# Mutations in a minibinder against a PilZ domain-containing protein

The target is a bacterial PilZ domain-containing protein.

Target sequence: MRQHPRITFRSLFRIKVSRAEDDQLIGYVGDISEGGLRMLGDRLLEPGSEHHLRLRMRDRHGEMRHVDIQVTCQWSAENTRTGHIESGLALKGESVAYNRLLADMRYKPAR

Starting binder sequence: DELLRRFEREATAHFRRLLSEGRYSASAMEEFLLDFIEENGVSEEEAREYAERAGEINRRELWAAVDASQ

The predicted pose of the binder on its target:
Amino acid sequence: MRQHPRITFRSLFRIKVSRAEDDQLIGYVGDISEGGLRMLGDRLLEPGSEHHLRLRMRDRHGEMRHVDIQVTCQWSAENTRTGHIESGLALKGESVAYNRLLADMRYKPAR
Amino acid sequence: DELLRRFEREATAHFRRLLSEGRYSASAMEEFLLDFIEENGVSEEEAREYAERAGEINRRELWAAVDASQ
């Protein structure tokens, strides 16, 4: 099986994850849906740990948009195929802003 | 050129399906890209172009849904 060289896929990762307290970048959203997200980063997180995160992205008009959430780390492991350290993060409580972000991202067919 | 167009169609359809299910997944796009590269023998040099195109799809399709909902 041929191993892929270091191909930078940064263009795939549009939603940044930072620590809300100081806005330090800690990763990117790999997968986000109701109830939580999978973060791609460079550090393992301890299962059970709690984090206050800021999700940041630019909208289609170039304006910065962010959503702050509280999460609990469910699991963290290295993905050996991609080299990312993945962390499964469950949303702690409910967040209207988070739910609105998801609703805004739903695909709707063009007419 | 034909292979890249097929990639674009399939990747776009895959991404849109996930969004219609309420799921944004750049990781799923990355896996799709890696699978496509392996299955179709895309060279290392060519793979960069596929990765760039996947990023364009992510950017374009993510906010296309937002526009429709406003």

All structures and mutation effects here are computed predictions, not measurements.

## Tyrosine in place of Glu44

The Tyr44 candidate shows greatly reduced predicted binding compared with the starting design, which remains the reference, meaning the best design so far. Binder Glu44 sits in a loop without a lasting target contact, and the candidate cannot be placed reliably on the target. The contacts do not explain the loss.

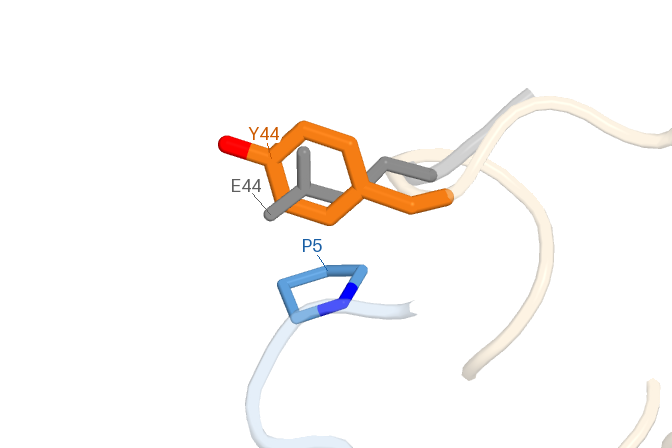
Tyrosine in place of Glu44, overlaid on the reference pose, with the old side chain gray, the new one orange and target Pro5 blue. Each close-up shows one of several predicted models, with close polar atoms joined by dashes; the text counts only contacts that most of the models share.

## Leucine in place of Arg16, valine in place of Leu62, arginine in place of Asp67

Under these mutations, the interface is predicted to become much weaker, with no dependable binding position. In the reference, binder Arg16 in helix 1 grazes target Tyr107, while in helix 3 Leu62 rests against target Met105 and Asp67 forms a salt bridge with target Arg60. Arginine could turn that attraction into repulsion, although no mutation is isolated here.

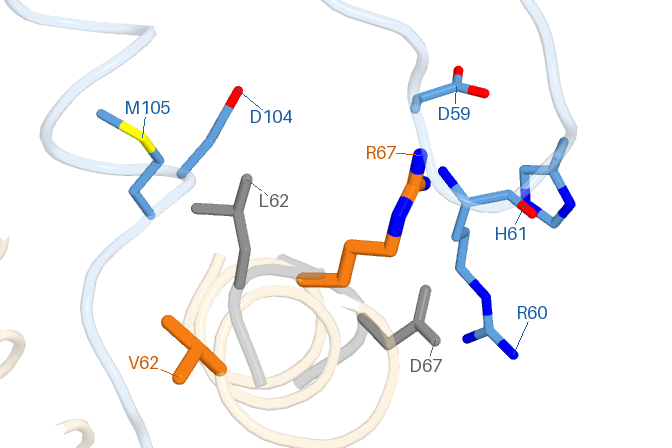
Arginine in place of Asp67 and valine in place of Leu62, overlaid on the reference pose, with target Arg60 and Met105.

## Alanine in place of Ser20

The modelled interface with Ala20 is about equal to that of the reference, so serine stays. This helix 1 serine only brushes target Arg106 and Tyr107, and alanine still brushes Tyr107, suggesting that the hydroxyl contributes little here.

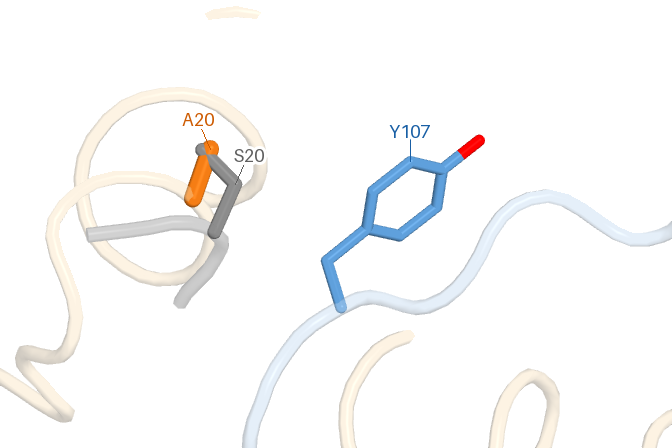
Alanine in place of Ser20, with target Tyr107.

## Methionine in place of Glu31

Note that Met31 is expected to weaken the complex greatly, and it is dropped. Binder Glu31 in helix 2 makes only glancing contact with target Arg81, yet the candidate has no trustworthy placement. Losing a negative charge near that arginine may matter.

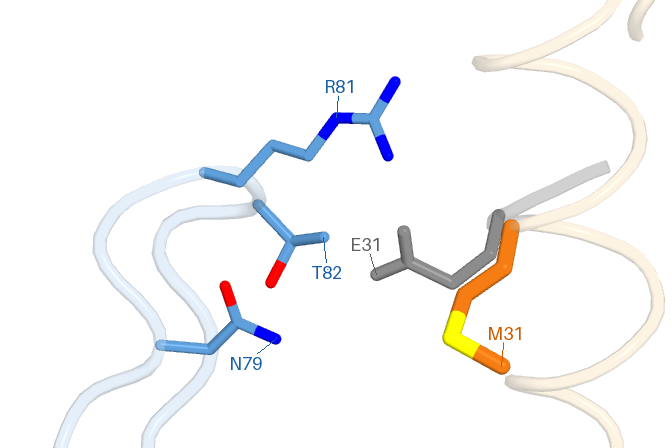
Methionine in place of Glu31, overlaid on the reference pose, with target Asn79, Arg81 and Thr82.

## Glutamate in place of Arg59

The Glu59 candidate shows improved predicted binding and becomes the reference. Binder Arg59 in helix 3 lies against target Arg14, putting two positive charges together. Glutamate keeps the packing and forms a salt bridge, so the gain probably comes from exchanging repulsion for attraction. Binder Ser27 also gains a hydrogen bond to target Asp31.

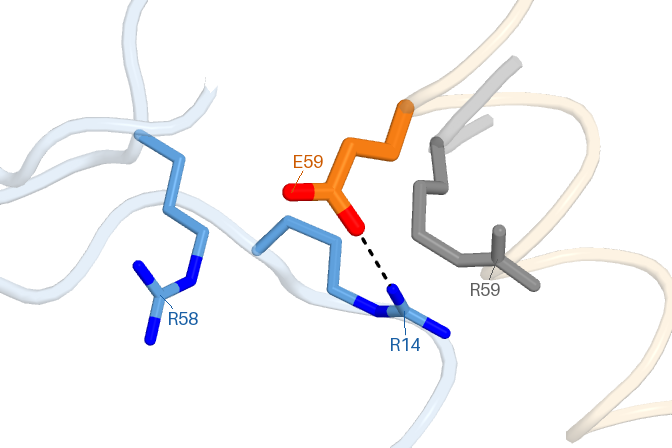
Glutamate in place of Arg59, with target Arg14 and Arg58.

## Lysine in place of Ser25, glutamate in place of both Leu34 and Ala65

With these mutations, the modelled interface becomes far weaker and its geometry uncertain, so the reference stands. There, binder Ser25 in a loop hydrogen-bonds to target Asp31, Leu34 in helix 2 lies against target Phe9 and Arg81, and Ala65 in helix 3 meets target Lys108. A carboxylate beside the nonpolar phenylalanine may be costly, but any of the three could be responsible.

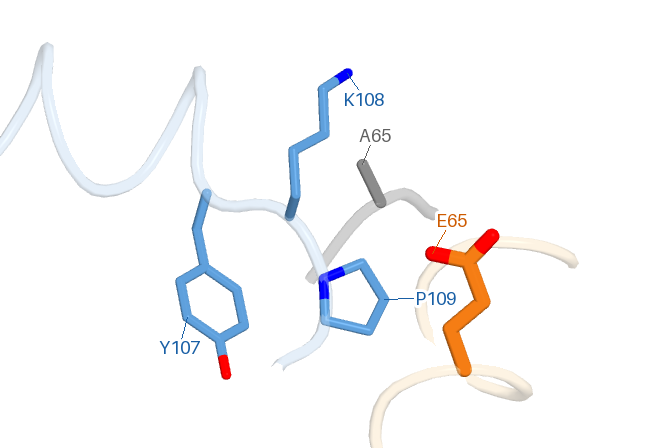
Glutamate in place of Ala65, overlaid on the reference pose, with target Tyr107, Lys108 and Pro109.

## Leucine in place of Val42

The predicted interface with Leu42 is worse than that of the reference, so valine stays. Neither side chain at this loop position touches the target consistently, leaving the decline unexplained.

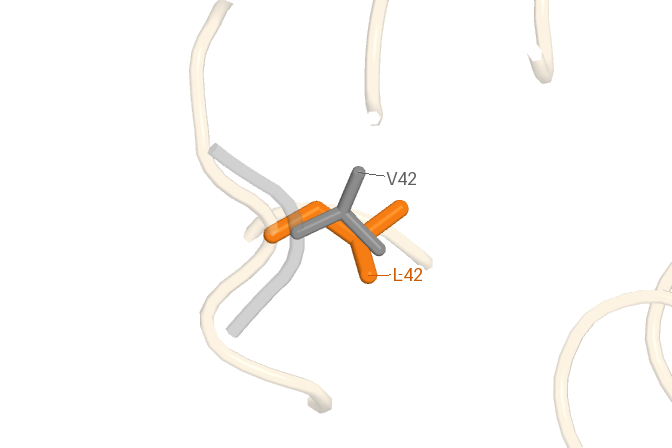
Leucine in place of Val42, with no target residue close enough to draw.

## Serine in place of Tyr24, threonine in place of Ser27, alanine in place of Leu34

This combination is expected to weaken the complex severely and is discarded. In the reference, the binder's loop residue Tyr24 nestles against target Ile15, Val29 and Ile32, Ser27 in helix 2 bonds to target Gly30 and Asp31, and Leu34 contacts target Phe9 and Arg81. The candidate has no reliable placement, perhaps because shrinking two large side chains removes too much nonpolar surface.

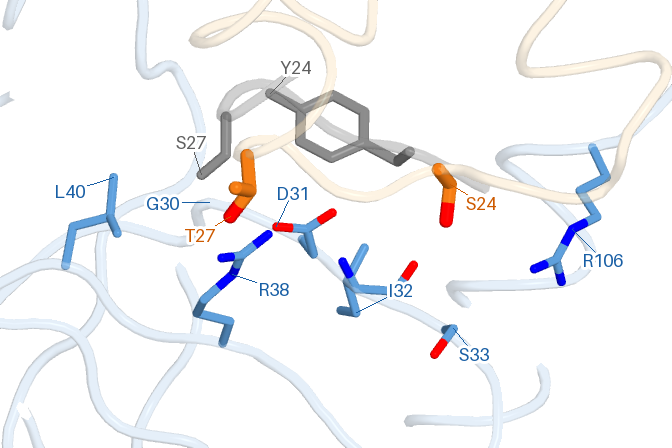
Serine in place of Tyr24 and threonine in place of Ser27, overlaid on the reference pose, with target Gly30, Asp31 and Ile32.

## Isoleucine in place of Tyr24

The Ile24 candidate shows reduced predicted binding and is not kept. Isoleucine preserves the backbone hydrogen bond and packing with target Ile32 and touches target Met105, but loses target Ile15 and Val29. Binder Arg23 and Ser27 also lose their bonds to target Asp31. The shorter, branched side chain seems to cover this patch incompletely.

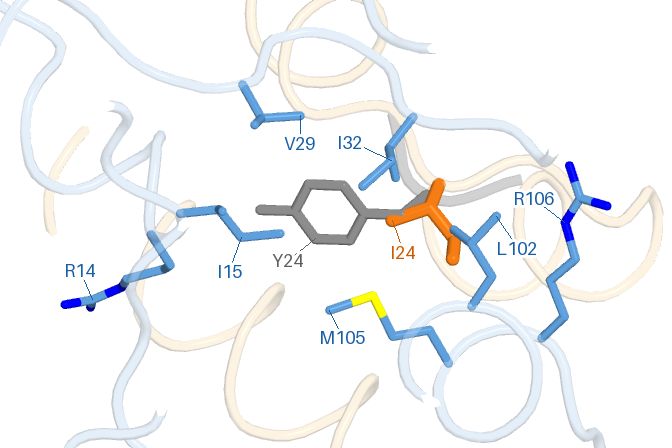
Isoleucine in place of Tyr24, with target Ile15, Val29, Ile32 and Met105.

## Phenylalanine in place of Tyr24

With Phe24, the interface is predicted to become much weaker, so tyrosine stays. The ring contacts target Ile32 and Met105 but loses target Ile15, Val29 and the backbone bond to Ile32. Only a hydroxyl is removed, so that group may help seat the ring, although no hydrogen bond from it to the target is evident.

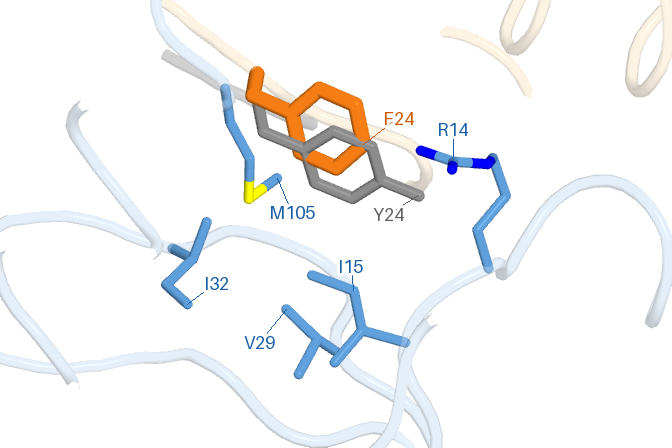
Phenylalanine in place of Tyr24, with target Ile15, Val29, Ile32 and Met105.

## Threonine in place of Ser27, leucine in place of Met29, isoleucine in place of Leu62

The computed interface for this candidate is better than that of the reference, and all three mutations carry forward. Binder Thr27 keeps serine's contacts with target Gly30 and Asp31 and adds a hydrogen bond to the Gly30 backbone. Binder Leu29 in helix 2, like methionine, only grazes target Leu12. Binder Ile62 retains target Met105 and also reaches target Ile15. These conservative exchanges may refine the fit, but none can be credited alone.

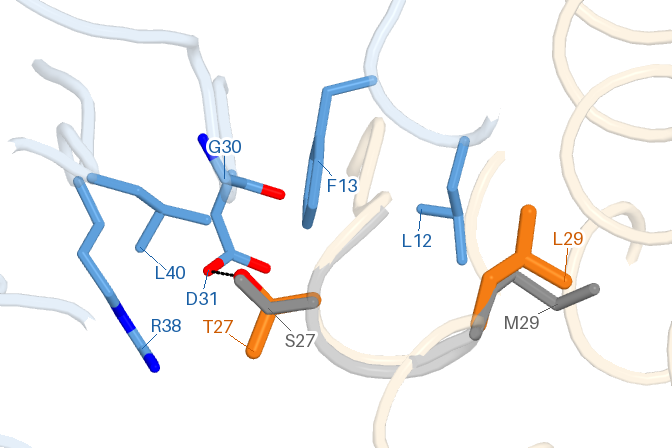
Threonine in place of Ser27 and leucine in place of Met29, with target Leu12, Gly30 and Asp31.

## Phenylalanine in place of Tyr24, on the updated reference

Note that Phe24 is again expected to weaken the complex greatly, and it is dropped. This time it keeps target Ile15 and the backbone bond to target Ile32, so losing those cannot explain both results. Contact with target Val29 disappears each time, but it also disappears harmlessly in the Ala20 candidate. The contacts therefore do not fully explain the preference for tyrosine.

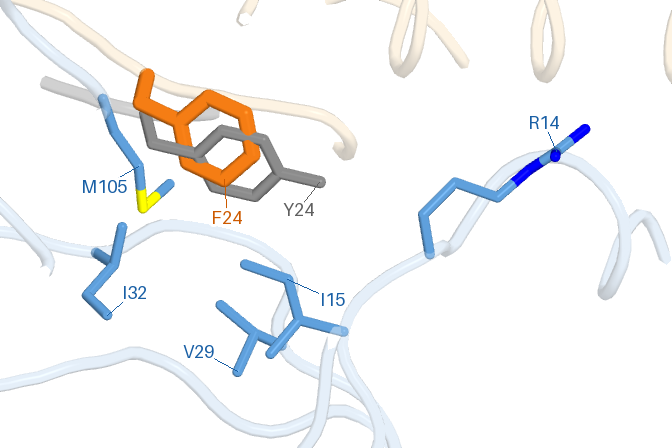
Phenylalanine in place of Tyr24, with target Arg14, Ile15, Val29, Ile32 and Met105.

## Methionine in place of Val66

The Met66 candidate shows improved predicted binding and becomes the reference. Binder Val66 in helix 3 lies against target Arg60 and Asp104, whereas methionine reaches target Met57 and makes a backbone hydrogen bond with Asp104. Its long, flexible side chain plausibly finds a more suitable nonpolar partner. Binder Ala65 also gains contact with target Met105, although binder Ile62 loses target Ile15.

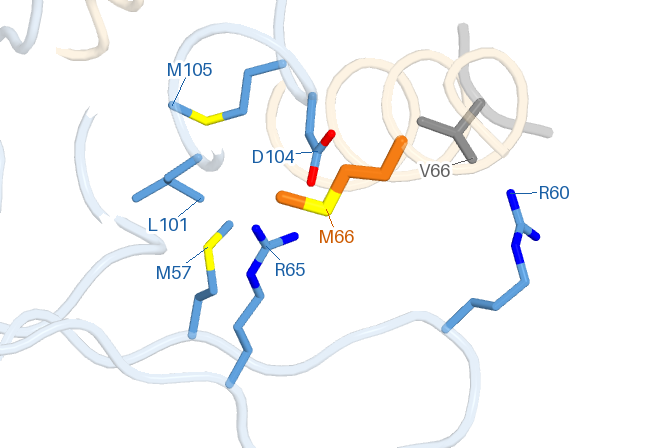
Methionine in place of Val66, with target Met57, Arg60 and Asp104.

## Valine in place of Thr12, leucine in place of both Val42 and Ile62

Under these mutations, the modelled interface becomes weaker, and the reference stands. Binder positions 12, in helix 1, and 42 have no persistent target contact before or after, and position 62 meets target Met105 either way. The contacts identify no clear cause.

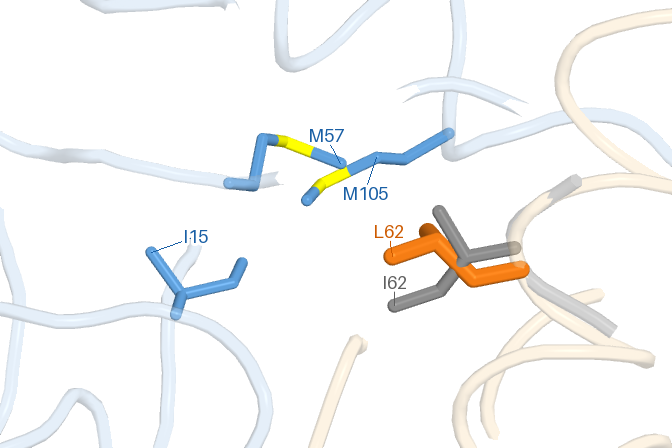
Leucine in place of Ile62, with target Ile15, Met57 and Met105.

## Tyrosine in place of Arg16, valine in place of Tyr24, glycine in place of Ala51

The predicted interface here is far worse than that of the reference, which is retained. Binder position 16 shifts from target Tyr107 to Lys108, Val24 loses target Ile15 and Val29, and Gly51 in helix 3 only skims target Phe9, against which alanine packs. Earlier candidates make position 24 a suspect, but glycine also removes a methyl group and can destabilize helices.

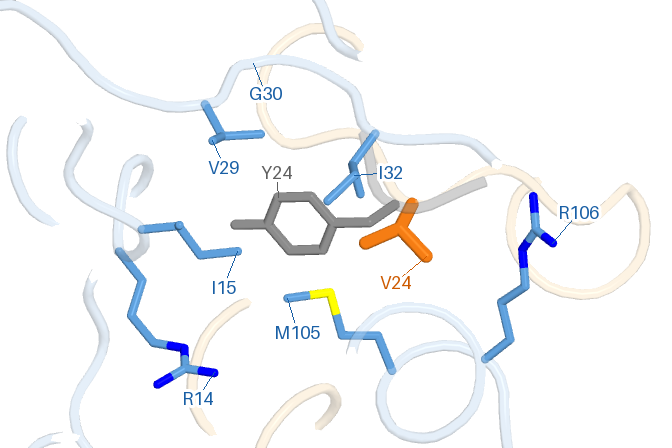
Valine in place of Tyr24, with target Ile15, Val29, Ile32 and Met105.

## Lysine in place of Ser25, leucine in place of Gly55, threonine in place of Ala68

These mutations are expected to weaken the complex sharply and are discarded. In the reference, binder Ser25 bonds to target Asp31, while in helix 3 the Gly55 backbone bonds to target Arg14 and Ala68 brushes target Arg111. Bulky replacements for serine and glycine could crowd the interface, but the candidate's placement is too uncertain to tell.

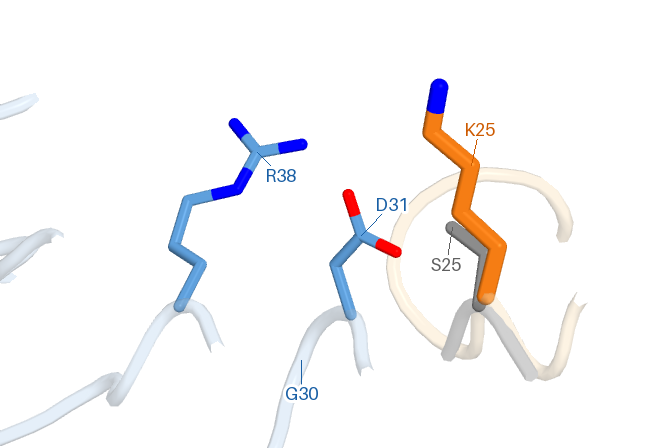
Lysine in place of Ser25, with target Gly30, Asp31 and Arg38.

## Leucine in place of Asn58

The Leu58 candidate shows reduced predicted binding, so asparagine stays. Binder Asn58 in helix 3 hydrogen-bonds to the backbone of target Leu12 and leans on target Arg14. Leucine is similar in size but lacks the amide and merely grazes Leu12, suggesting that this site favors a polar group. Binder Gly55 also loses its bond to target Arg14.

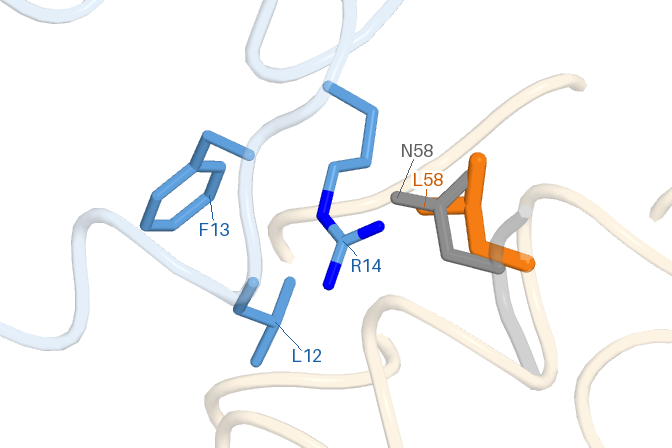
Leucine in place of Asn58, with target Leu12, Phe13 and Arg14.

## Leucine in place of Val42, on the updated reference

With Leu42, the interface is predicted to become neither clearly stronger nor weaker, and valine is retained. This loop position still lacks a lasting target contact. The same mutation fares worse on an earlier reference, so its effect may depend on the surrounding sequence.

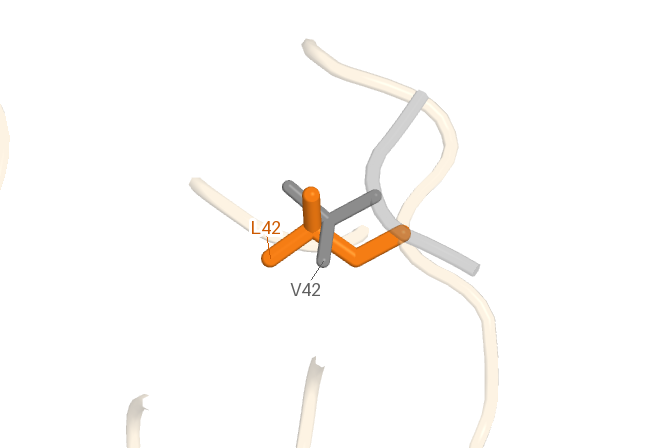
Leucine in place of Val42, with no target residue near enough to show.

## The final design

The best design carries the binder mutations to Thr27, Leu29, Glu59, Ile62 and Met66. Its interface is modelled with confidence and is predicted to be far better than the starting one.

Final binder sequence: DELLRRFEREATAHFRRLLSEGRYSATALEEFLLDFIEENGVSEEEAREYAERAGEINEREIWAAMDASQ

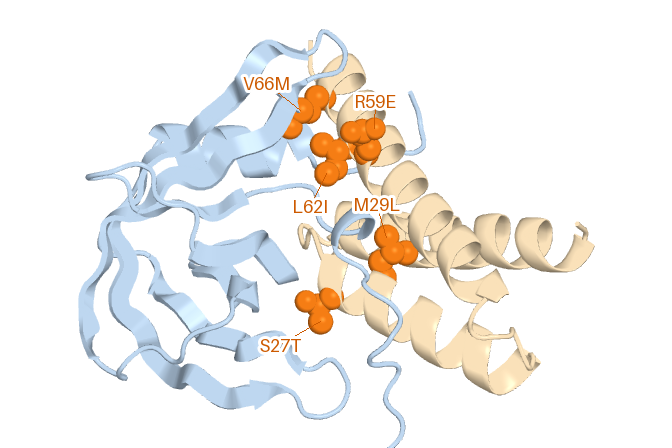
The final complex, with the target pale blue, the binder pale orange and side chains that differ from the start as orange spheres.

## What this target wants from a binder

The predictions favor tyrosine at binder position 24, against target Ile15, Val29, Ile32 and Met105. Nearby, the best design uses small hydroxyl-bearing residues at 25 and 27 to bond with target Asp31, and nonpolar Leu34 and Ala51 to cover target Phe9, although these positions change only in combinations.

Along binder helix 3, the predictions favor a hydrogen-bonding amide at 58, a negative charge at 59 facing target Arg14, and a long nonpolar side chain at 66 reaching target Met57. Less direct evidence supports a hydrophobic residue at 62 and an acid at 67 facing target Arg60.

They disfavor replacing binder Tyr24, even with phenylalanine, and placing positive charge against target Arg14. They also disfavor methionine in place of Glu31 and tyrosine in place of Glu44, so a binder residue with little target contact is not necessarily free to change.